Student: The target is a DUF1795 domain-containing protein from a Chloroflexota bacterium, and the site is a set of strands with their neighbouring loops. The binder is a nanobody.

The target sequence is: MTESRQGEPLYYGMFKHADAKAGYAVWLPVGWTGLKMGKGHKGAVFFPESEAQDTYFSCESFKLRFAVTEQDVPVLREGFNAGLQALPGVDVESQDETVTPTLIGFDARFTFVEGEAKRKRWVRNIYWGKLQIVFIAQGSTSAEFDYWLPMFYHTMMTFEV

The starting nanobody is: QVQLVETGGGLVQAGGSLRLSCATSGFTIKFFDTGWYRQAPGKERELVASITKYGRIDYADSVKGRFTISRDNAKNTISLEMNSLKPDDTAVYYCNIDVYFDDGETNWGQGTQVTVSS

Here is the predicted structure of the unmutated complex.
Amino acid sequence: MTESRQGEPLYYGMFKHADAKAGYAVWLPVGWTGLKMGKGHKGAVFFPESEAQDTYFSCESFKLRFAVTEQDVPVLREGFNAGLQALPGVDVESQDETVTPTLIGFDARFTFVEGEAKRKRWVRNIYWGKLQIVFIAQGSTSAEFDYWLPMFYHTMMTFEV
Amino acid sequence: QVQLVETGGGLVQAGGSLRLSCATSGFTIKFFDTGWYRQAPGKERELVASITKYGRIDYADSVKGRFTISRDNAKNTISLEMNSLKPDDTAVYYCNIDVYFDDGETNWGQGTQVTVSS
């Protein structure tokens, strides 16, 4: 049995996680447990509570062969939507995209089934030139997602390239 | 810290089969590449099979077609099904999760002994 938490999460400040090889930076609450992915990947995962491993924020970047432009948006949108629809039991609550000359982004908040649990996830798929960055904020339940959302939101909205 | 426990080893006749399992704790495996390694006495540890977090699988040539790696992210387990075993497969088998710790160390468990008699 899970009860909704009251109030805001406790935190003691923010720190900048910058990864020059991955090509991005994000601001994260102090005290979140971080693990860097192995040498085959440029990314990391952060846990607000290290024993609650289904609630997390992750970031990973990929170098593309060709720079992404506005002409690529229809193909990228199709791929993003196909990825969402491949998730078991997916129920998309909101979706948005950003198209500027320098940054293309696809954004969705949704629930889906992972094993026997219903999760809530916010994904941002960002393209900047030859750089693709995937940000994921997940709550083990919708209630856990909502509890941590103010911090997820800050991190998602303040990334740097 | 990630903890790794390998099970399923034993003594088996040539041509036989074994299924190894690796239970992990501390962090979910879904964010990291994983694999099975083996080390025979007097030899260096070698990769047997790997499966990336995105599901790409690679095998050492010596086991291709005989061994199958799989992972179950929900159960935090990595498995190695070994068929048509040969005496040359005799080794201690280790699972590994490719995660970068602060000091750069890779954690290894105790491993599980596989002995194949002819």
């Amino acid at each position: 049995m899970t009860e909704s938490r009251q109030g805001e999460p406790l935190y003691y400040g923010m720190f900048k996680h910058a990864d020059a090889k991955a090509g991005y930076a994000v601001w994260l609450p102090v005290g979140w447990t971080g693990l860097k992915m192995g040498k085959g990947h440029k990314g990391a995962v952060f846990f607000p509570e290290s024993e609650a491993q289904d609630t997390y924020f992750s970031c990973e970047s990929f170098k593309l062969r060709f720079a992404v432009t506005e002409q690529d948006v229809p193909v990228l949108r199709e791929g993003f939507n196909a990825g969402l629809q491949a998730l078991p039991g997916v129920d998309v609550e909101s979706q948005d995209e950003t198209v500027t000359p320098t940054l293309i982004g696809f954004d969705a908040r949704f629930t889906f089934v992972e094993g026997e649990a219903k999760r809530k996830r916010w994904v941002r798929n960002i393209y900047w030139g030859k750089l693709q960055i995937v940000f994921i904020a997940q709550g083990s339940t919708s209630a856990e997602f909502d509890y941590w959302l103010p911090m997820f939101y800050h991190t998602m909205m303040t990334f740097e390239v | 810290q990630v903890q790794l426990v390998e099970t399923g080893g034993g003594l088996v006749q040539a041509g036989g089969s074994l299924r190894l399992s690796c239970a992990t704790s501390g962090f979910t495996i879904k964010f990291f590449d994983t694999g099975w390694y083996r080390q025979a006495p007097g030899k260096e540890r070698e990769l047997v099979a790997s499966i990336t977090k995105y599901g790409r699988i690679d095998y050492a040539d010596s086991v291709k077609g005989r061994f199958t790696i799989s992972r179950d992210n929900a159960k935090n387990t990595i498995s190695l099904e070994m068929n048509s075993l040969k005496p040359d497969d005799t080794a201690v088998y280790y699972c590994n999760i490719d995660v970068y710790f602060d000091d750069g160390e890779t954690n290894w468990g105790q491993g599980t002994q596989v002995t194949v008699s002819s």

How should I read the comparisons?

Tutor: Every structure and binding outcome here is computed, with nothing measured. Each variant is compared with the parent, meaning the best design so far. Substitutions are always in the binder, and numbering runs sequentially along each chain rather than by an antibody scheme.

Student: Let's start with Phe31Tyr/Phe32Asp/Lys53Gln. In CDR1, Phe31 rests on target Val45, Phe47 and Tyr56, and Phe32 on target Leu35 and Met37. In CDR2, Lys53 touches target Met37 and His41 and forms a salt bridge with Glu60.

Tutor: Predicted affinity is far lower, and no reliable binding pose emerges. Adding polar groups against a hydrophobic patch could be costly, as could losing the salt bridge, but their effects cannot be separated here.

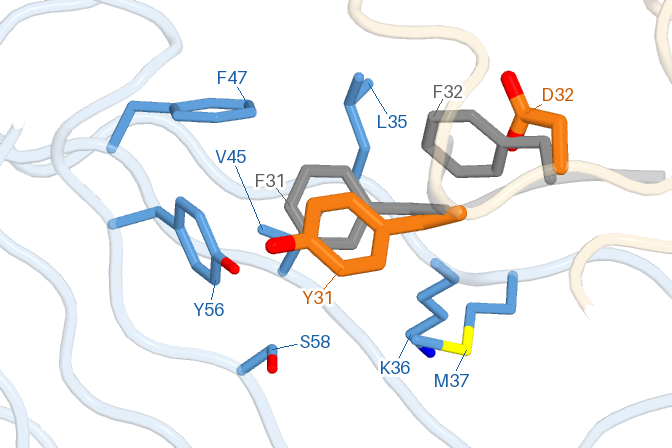
Phe31Tyr/Phe32Asp laid onto the parent's pose, with old side chains gray, new ones orange and target residues, including Leu35, Met37, Val45 and Phe47, blue. In every panel, a dashed line is a polar contact in that particular model; the text follows the consensus of the predictions, so the two can differ.

Student: What about Thr34Val? This CDR1 threonine has no consistent contact with the target.

Tutor: Predicted affinity is essentially unchanged, so the parent stays. The similarly sized valine does not engage the target either, which probably explains the indifference.

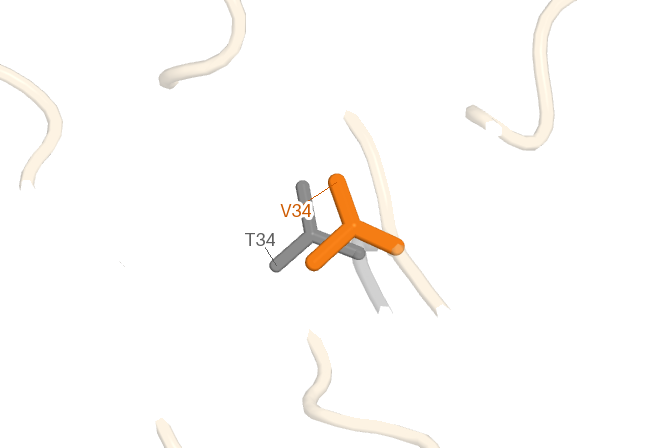
Thr34Val, with no target residue near enough to be drawn.

Student: Asp33 in CDR1 lies against target His41 and hydrogen-bonds to it. What does Asp33His do?

Tutor: It is predicted to diminish binding greatly, and the nanobody can no longer be placed with confidence. A bulkier, mostly neutral ring probably cannot replace the small carboxylate as that histidine's partner.

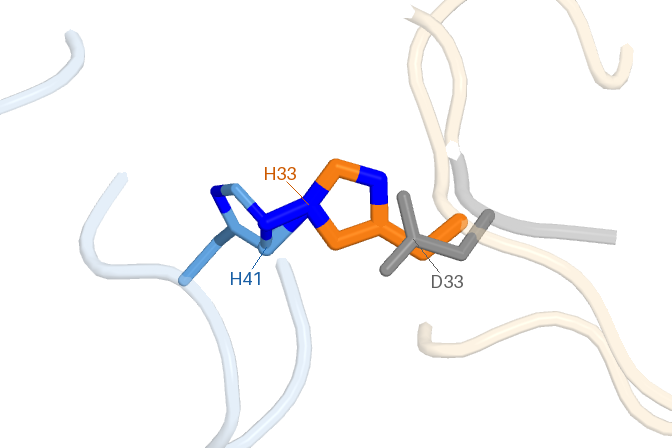
Asp33His beside target His41.

Student: And Phe27Ile, where the CDR1 phenylalanine leans on target Leu35?

Tutor: Predicted affinity rises, and this variant becomes the parent. Isoleucine touches the same leucine, so the contacts alone do not explain the gain. A smaller aliphatic side chain may fit there more comfortably than a ring.

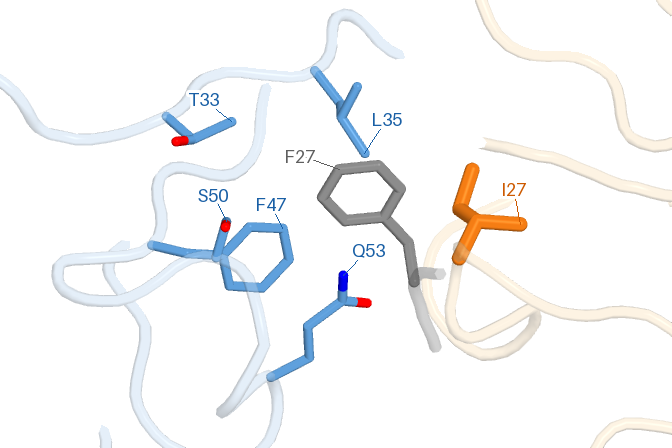
Phe27Ile near target Thr33, Leu35, Phe47 and Gln53.

Student: Next is Gly26Ala/Phe32Arg/Asp33Val, all in CDR1. Gly26 grazes target Gln53, Phe32 covers target Leu35 and Met37, and Asp33 bonds to target His41.

Tutor: Predicted affinity falls sharply, with no dependable pose to inspect. Arginine brings charge to a hydrophobic surface and valine's side chain cannot hydrogen-bond, so either could be responsible, and the alanine may contribute too.

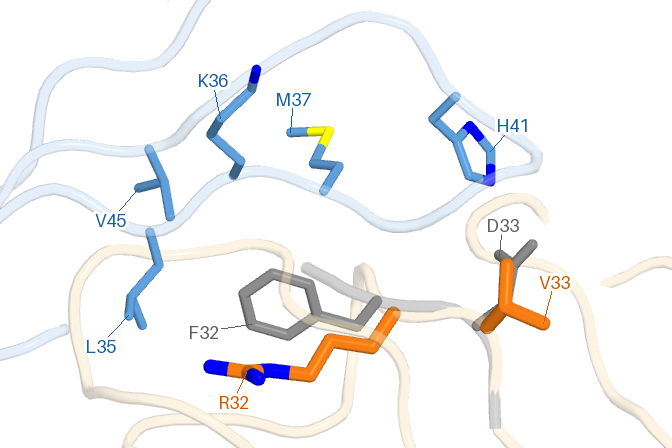
Phe32Arg/Asp33Val laid onto the parent's pose, near target Leu35, Met37, His41 and Val45.

Student: How does Thr52Ser/Asp102Glu/Glu105Thr fare? The first position is in CDR2 and the others in CDR3, and none steadily touches the target.

Tutor: Predicted affinity is higher, and all three substitutions are carried forward. The new residues make no steady contact either, leaving the gain unexplained. An effect on loop shape or overall charge is possible.

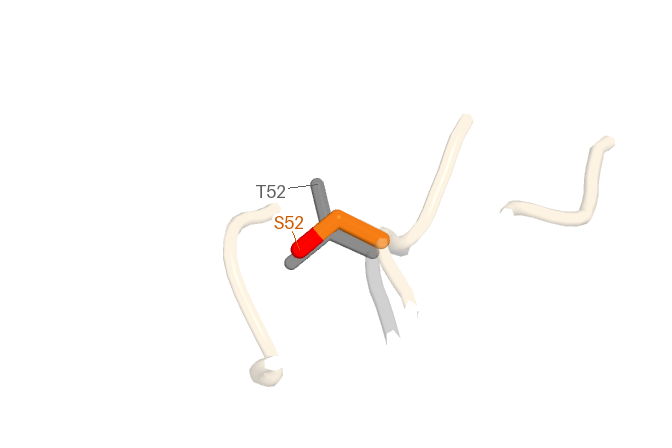
Thr52Ser, with no target residue close enough to show.

Student: Then comes Ile57Ala/Asp98Trp/Val99Ala. Ile57 in CDR2 has no lasting target contact. In CDR3, Asp98 lies on target Gly38, pairs with it backbone to backbone and hydrogen-bonds to the backbone of target Lys39, while Val99 brushes target Lys36 and Gly38.

Tutor: The set is predicted to boost binding and gives the new parent. Trp98 keeps the backbone pairing and lies across target Gly38 and Lys39, Ala99 skims target Leu35 and Lys36, and Ala57 stays uninvolved. Binder Gly26 gains a backbone hydrogen bond to target Gln53, and binder Phe32 and Asp33 reach target Val45 and Lys39, respectively.

In exchange, binder Tyr54 loses its close contact with target His41 and its bond to Glu60, and binder Tyr100 no longer rests against target Lys36. The broad tryptophan ring may help reseat the interface, but no single substitution can take the credit.

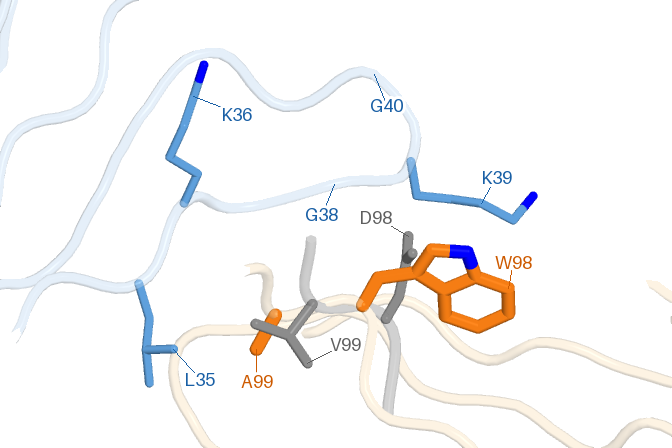
Asp98Trp/Val99Ala beside target Leu35, Lys36, Gly38 and Lys39.

Student: What happens with Phe31His/Tyr54Met/Tyr100Asn? Phe31 still sits on target Val45, Phe47 and Tyr56. Tyr54 in CDR2 lightly touches target His41, Glu60 and Phe62, and Tyr100 in CDR3 contacts target Gly38 and shares a backbone hydrogen bond with Lys36.

Tutor: Predicted affinity is much lower, and the pose becomes uncertain. A more polar ring at position 31 plausibly suits the hydrophobic patch poorly, though the loss of either tyrosine may matter as well.

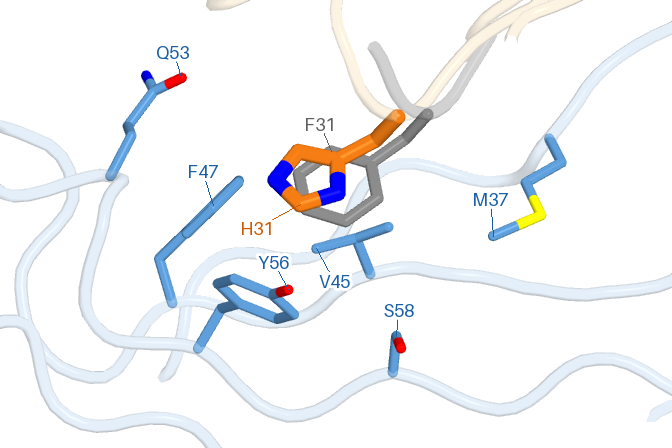
Phe31His near target Met37, Val45, Phe47 and Tyr56.

Student: Suppose only that phenylalanine changes, with the same contacts at stake, as in Phe31Pro?

Tutor: Predicted affinity falls steeply. Of those partners, proline reaches only target Val45. Binder Asp33 and Trp98 also lose packing against the target loop around Lys39, despite new contacts from binder Ile27 and Ala99. Proline is probably too short to reach the target's aromatic rings, and it may distort CDR1.

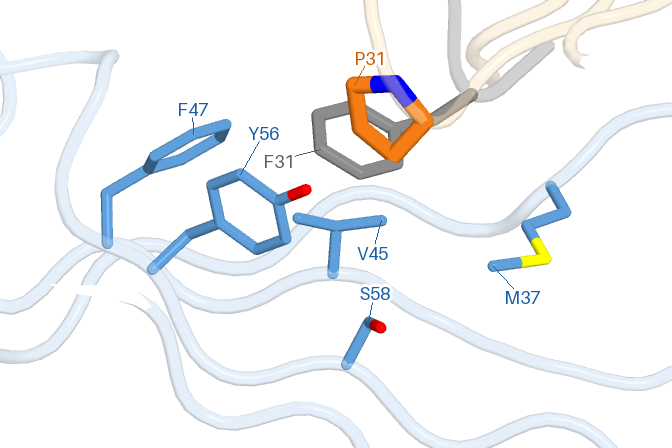
Phe31Pro with target Val45, Phe47 and Tyr56.

Student: Consider Thr28Ser/Tyr54Leu/Tyr100Ile. Thr28 in CDR1 touches target Gln53 and makes a backbone hydrogen bond to it. Tyr54 has its light contacts around target Glu60, and Tyr100 meets target Lys36 and Gly38.

Tutor: This variant's predicted affinity is lower. Ser28 and Ile100 preserve their positions' contacts, but Leu54 has no steady partner. Packing is also lost between binder Asp33 and target Lys39, and between binder Trp98 and target Gly38. A looser fit along that loop may be the cause, though which substitution produces it is unclear.

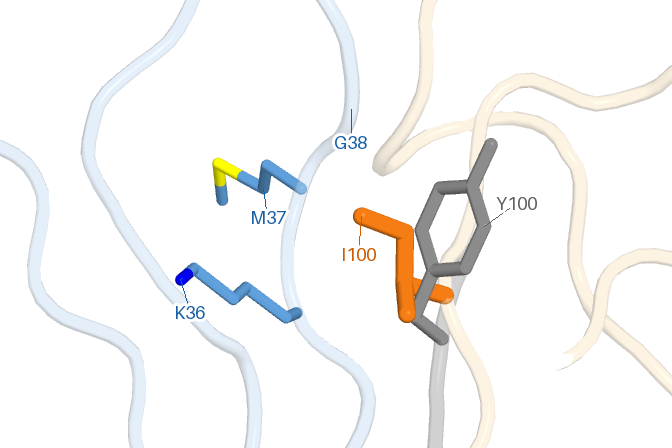
Tyr100Ile alongside target Lys36, Met37 and Gly38.

Student: What of Ile27Phe/Thr28Ser/Trp98Asp? Ile27 contacts target Leu35, Thr28 target Gln53, and Trp98 target Gly38 and Lys39.

Tutor: Together they are predicted to diminish binding markedly. Phe27 still meets the leucine, while Ser28 keeps only its backbone bond. Asp98 holds on to target Gly38 and bonds to the backbone of Lys39, but neither it nor binder Asp33 rests against that lysine. Undoing the favorable Phe27Ile likely explains part of the loss, and the reduced packing may add to it.

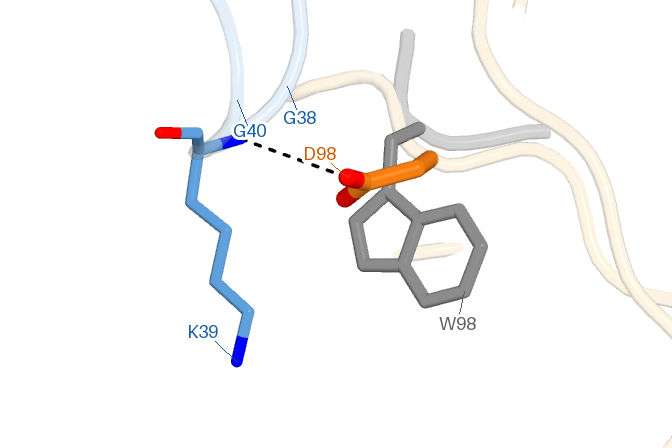
Trp98Asp beside target Gly38, Lys39 and Gly40.

Student: How about Phe31Ser alone, replacing the ring that meets target Val45, Phe47 and Tyr56?

Tutor: Predicted affinity is far lower, with no trustworthy pose. Along with the proline result, this suggests the patch needs a large hydrophobic side chain. The variants carrying tyrosine or histidine there fit that reading, although they had other substitutions too.

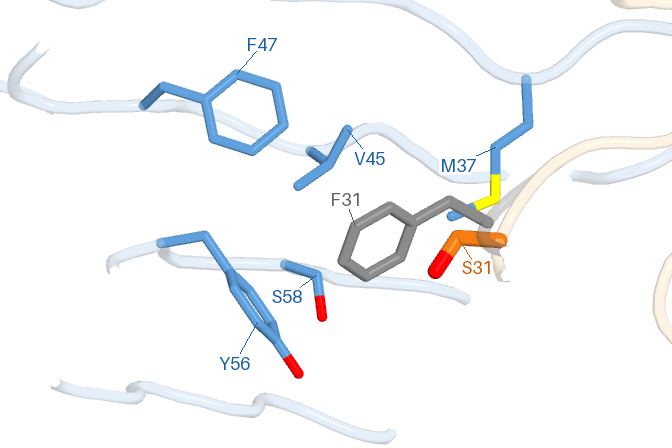
Phe31Ser laid onto the parent's pose, near target Val45, Phe47 and Tyr56.

Student: In the parent, Asp33 touches target Lys39 and His41 and hydrogen-bonds to the histidine. What follows from Asp33Asn?

Tutor: Predicted affinity falls. Asn33 only grazes the histidine, and binder Trp98 loses its packing against target Gly38. Since asparagine is nearly the same size, the carboxylate's charge and hydrogen bonding seem to be what count beside this lysine and histidine.

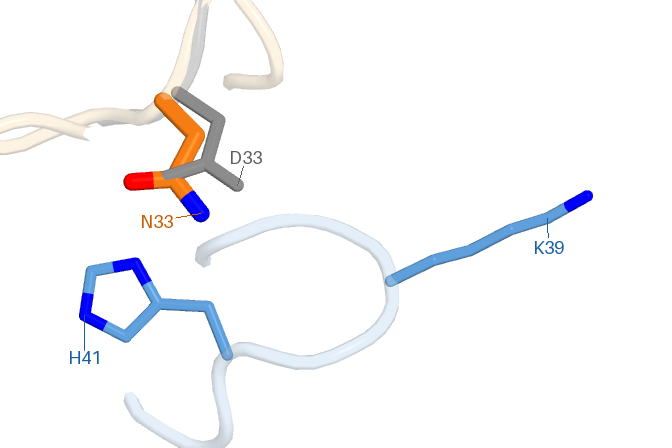
Asp33Asn with target Lys39 and His41.

Student: And Ile27Leu, at the contact with target Leu35?

Tutor: Predicted affinity holds about level, so the parent keeps isoleucine. Leu27 makes the same contact, although binder Lys53 slips off target His41. Either aliphatic shape appears to serve at position 27.

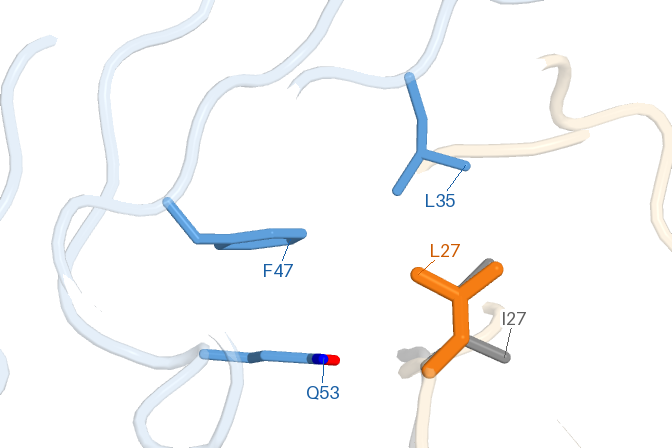
Ile27Leu near target Leu35, Phe47 and Gln53.

Student: Phe32 now lies against target Leu35, Met37 and Val45. What does Phe32Leu give?

Tutor: A much lower predicted affinity, and no convincing placement on the target. Hydrophobicity alone seems insufficient here, and spanning those side chains may take the broad, flat ring.

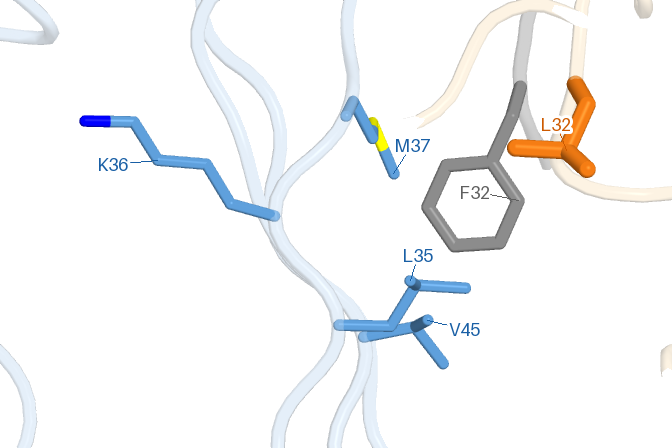
Phe32Leu with target Leu35, Met37 and Val45.

Student: In CDR3, Phe101 also touches target Leu35. How does Phe101Trp compare?

Tutor: It is predicted to boost binding and joins the parent. Trp101 keeps the leucine contact and also reaches target Thr33, while binder Lys53 loses contact with target His41. The larger ring probably helps by covering more of the strand.

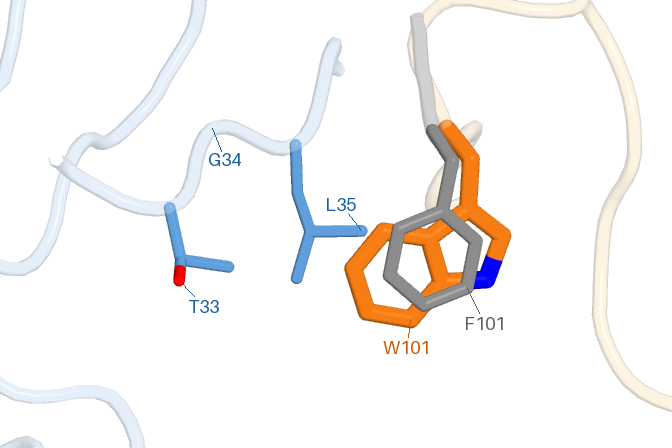
Phe101Trp beside target Thr33, Gly34 and Leu35.

Student: That leaves Lys53 with its salt bridge to target Glu60. What about Lys53Phe?

Tutor: Predicted affinity is lower, so lysine stays. Phe53 settles against target His41 but cannot form the salt bridge, which suggests that the charge pair is worth more than the ring contact.

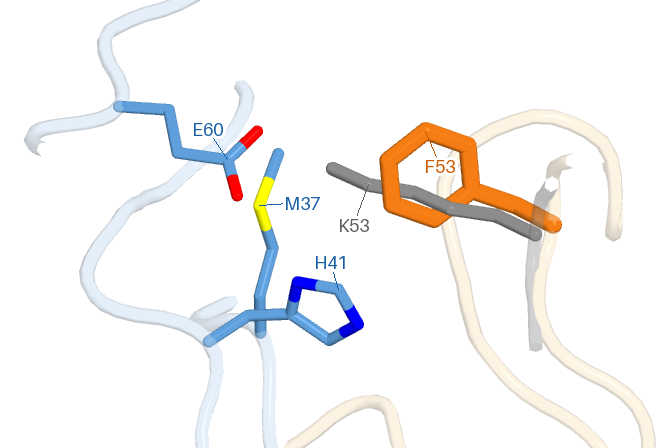
Lys53Phe near target Met37, His41 and Glu60.

Student: Which design is best overall?

Tutor: The one carrying Phe27Ile/Thr52Ser/Ile57Ala/Asp98Trp/Val99Ala/Phe101Trp/Asp102Glu/Glu105Thr. Its predicted affinity is far higher than the starting nanobody's, and its interface is modelled with confidence.

Its sequence is: QVQLVETGGGLVQAGGSLRLSCATSGITIKFFDTGWYRQAPGKERELVASISKYGRADYADSVKGRFTISRDNAKNTISLEMNSLKPDDTAVYYCNIWAYWEDGTTNWGQGTQVTVSS

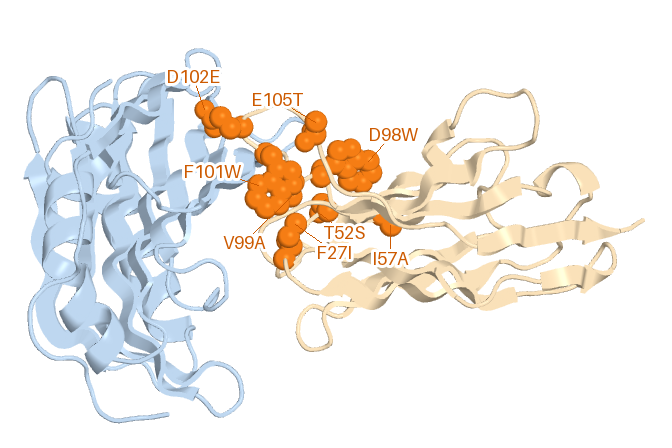
The whole final complex, with the target pale blue, the binder pale orange and side chains that differ from the start as orange spheres.

Student: So what does this target want from a binder?

Tutor: The predictions favor a hydrophobic core in which binder Phe31 and Phe32 cover target Leu35, Met37, Val45, Phe47 and Tyr56. Around target Leu35, they prefer isoleucine or leucine at binder position 27 and tryptophan at 101.

At the edges, they favor binder Asp33 beside target Lys39 and His41, and binder Lys53 opposite target Glu60. Binder Lys30 also forms salt bridges with target Asp54 and Glu114, though no variant tests it. Backbone hydrogen bonds tie binder positions 26 and 28 to target Gln53, and 98 and 100 to target Gly38 and Lys36. Tryptophan looks suitable at 98, but that evidence comes only from combined substitutions.

The predictions argue against shrinking the side chains at binder positions 31 and 32 or making them polar, and against removing the negative charge at 33 or the positive charge at 53.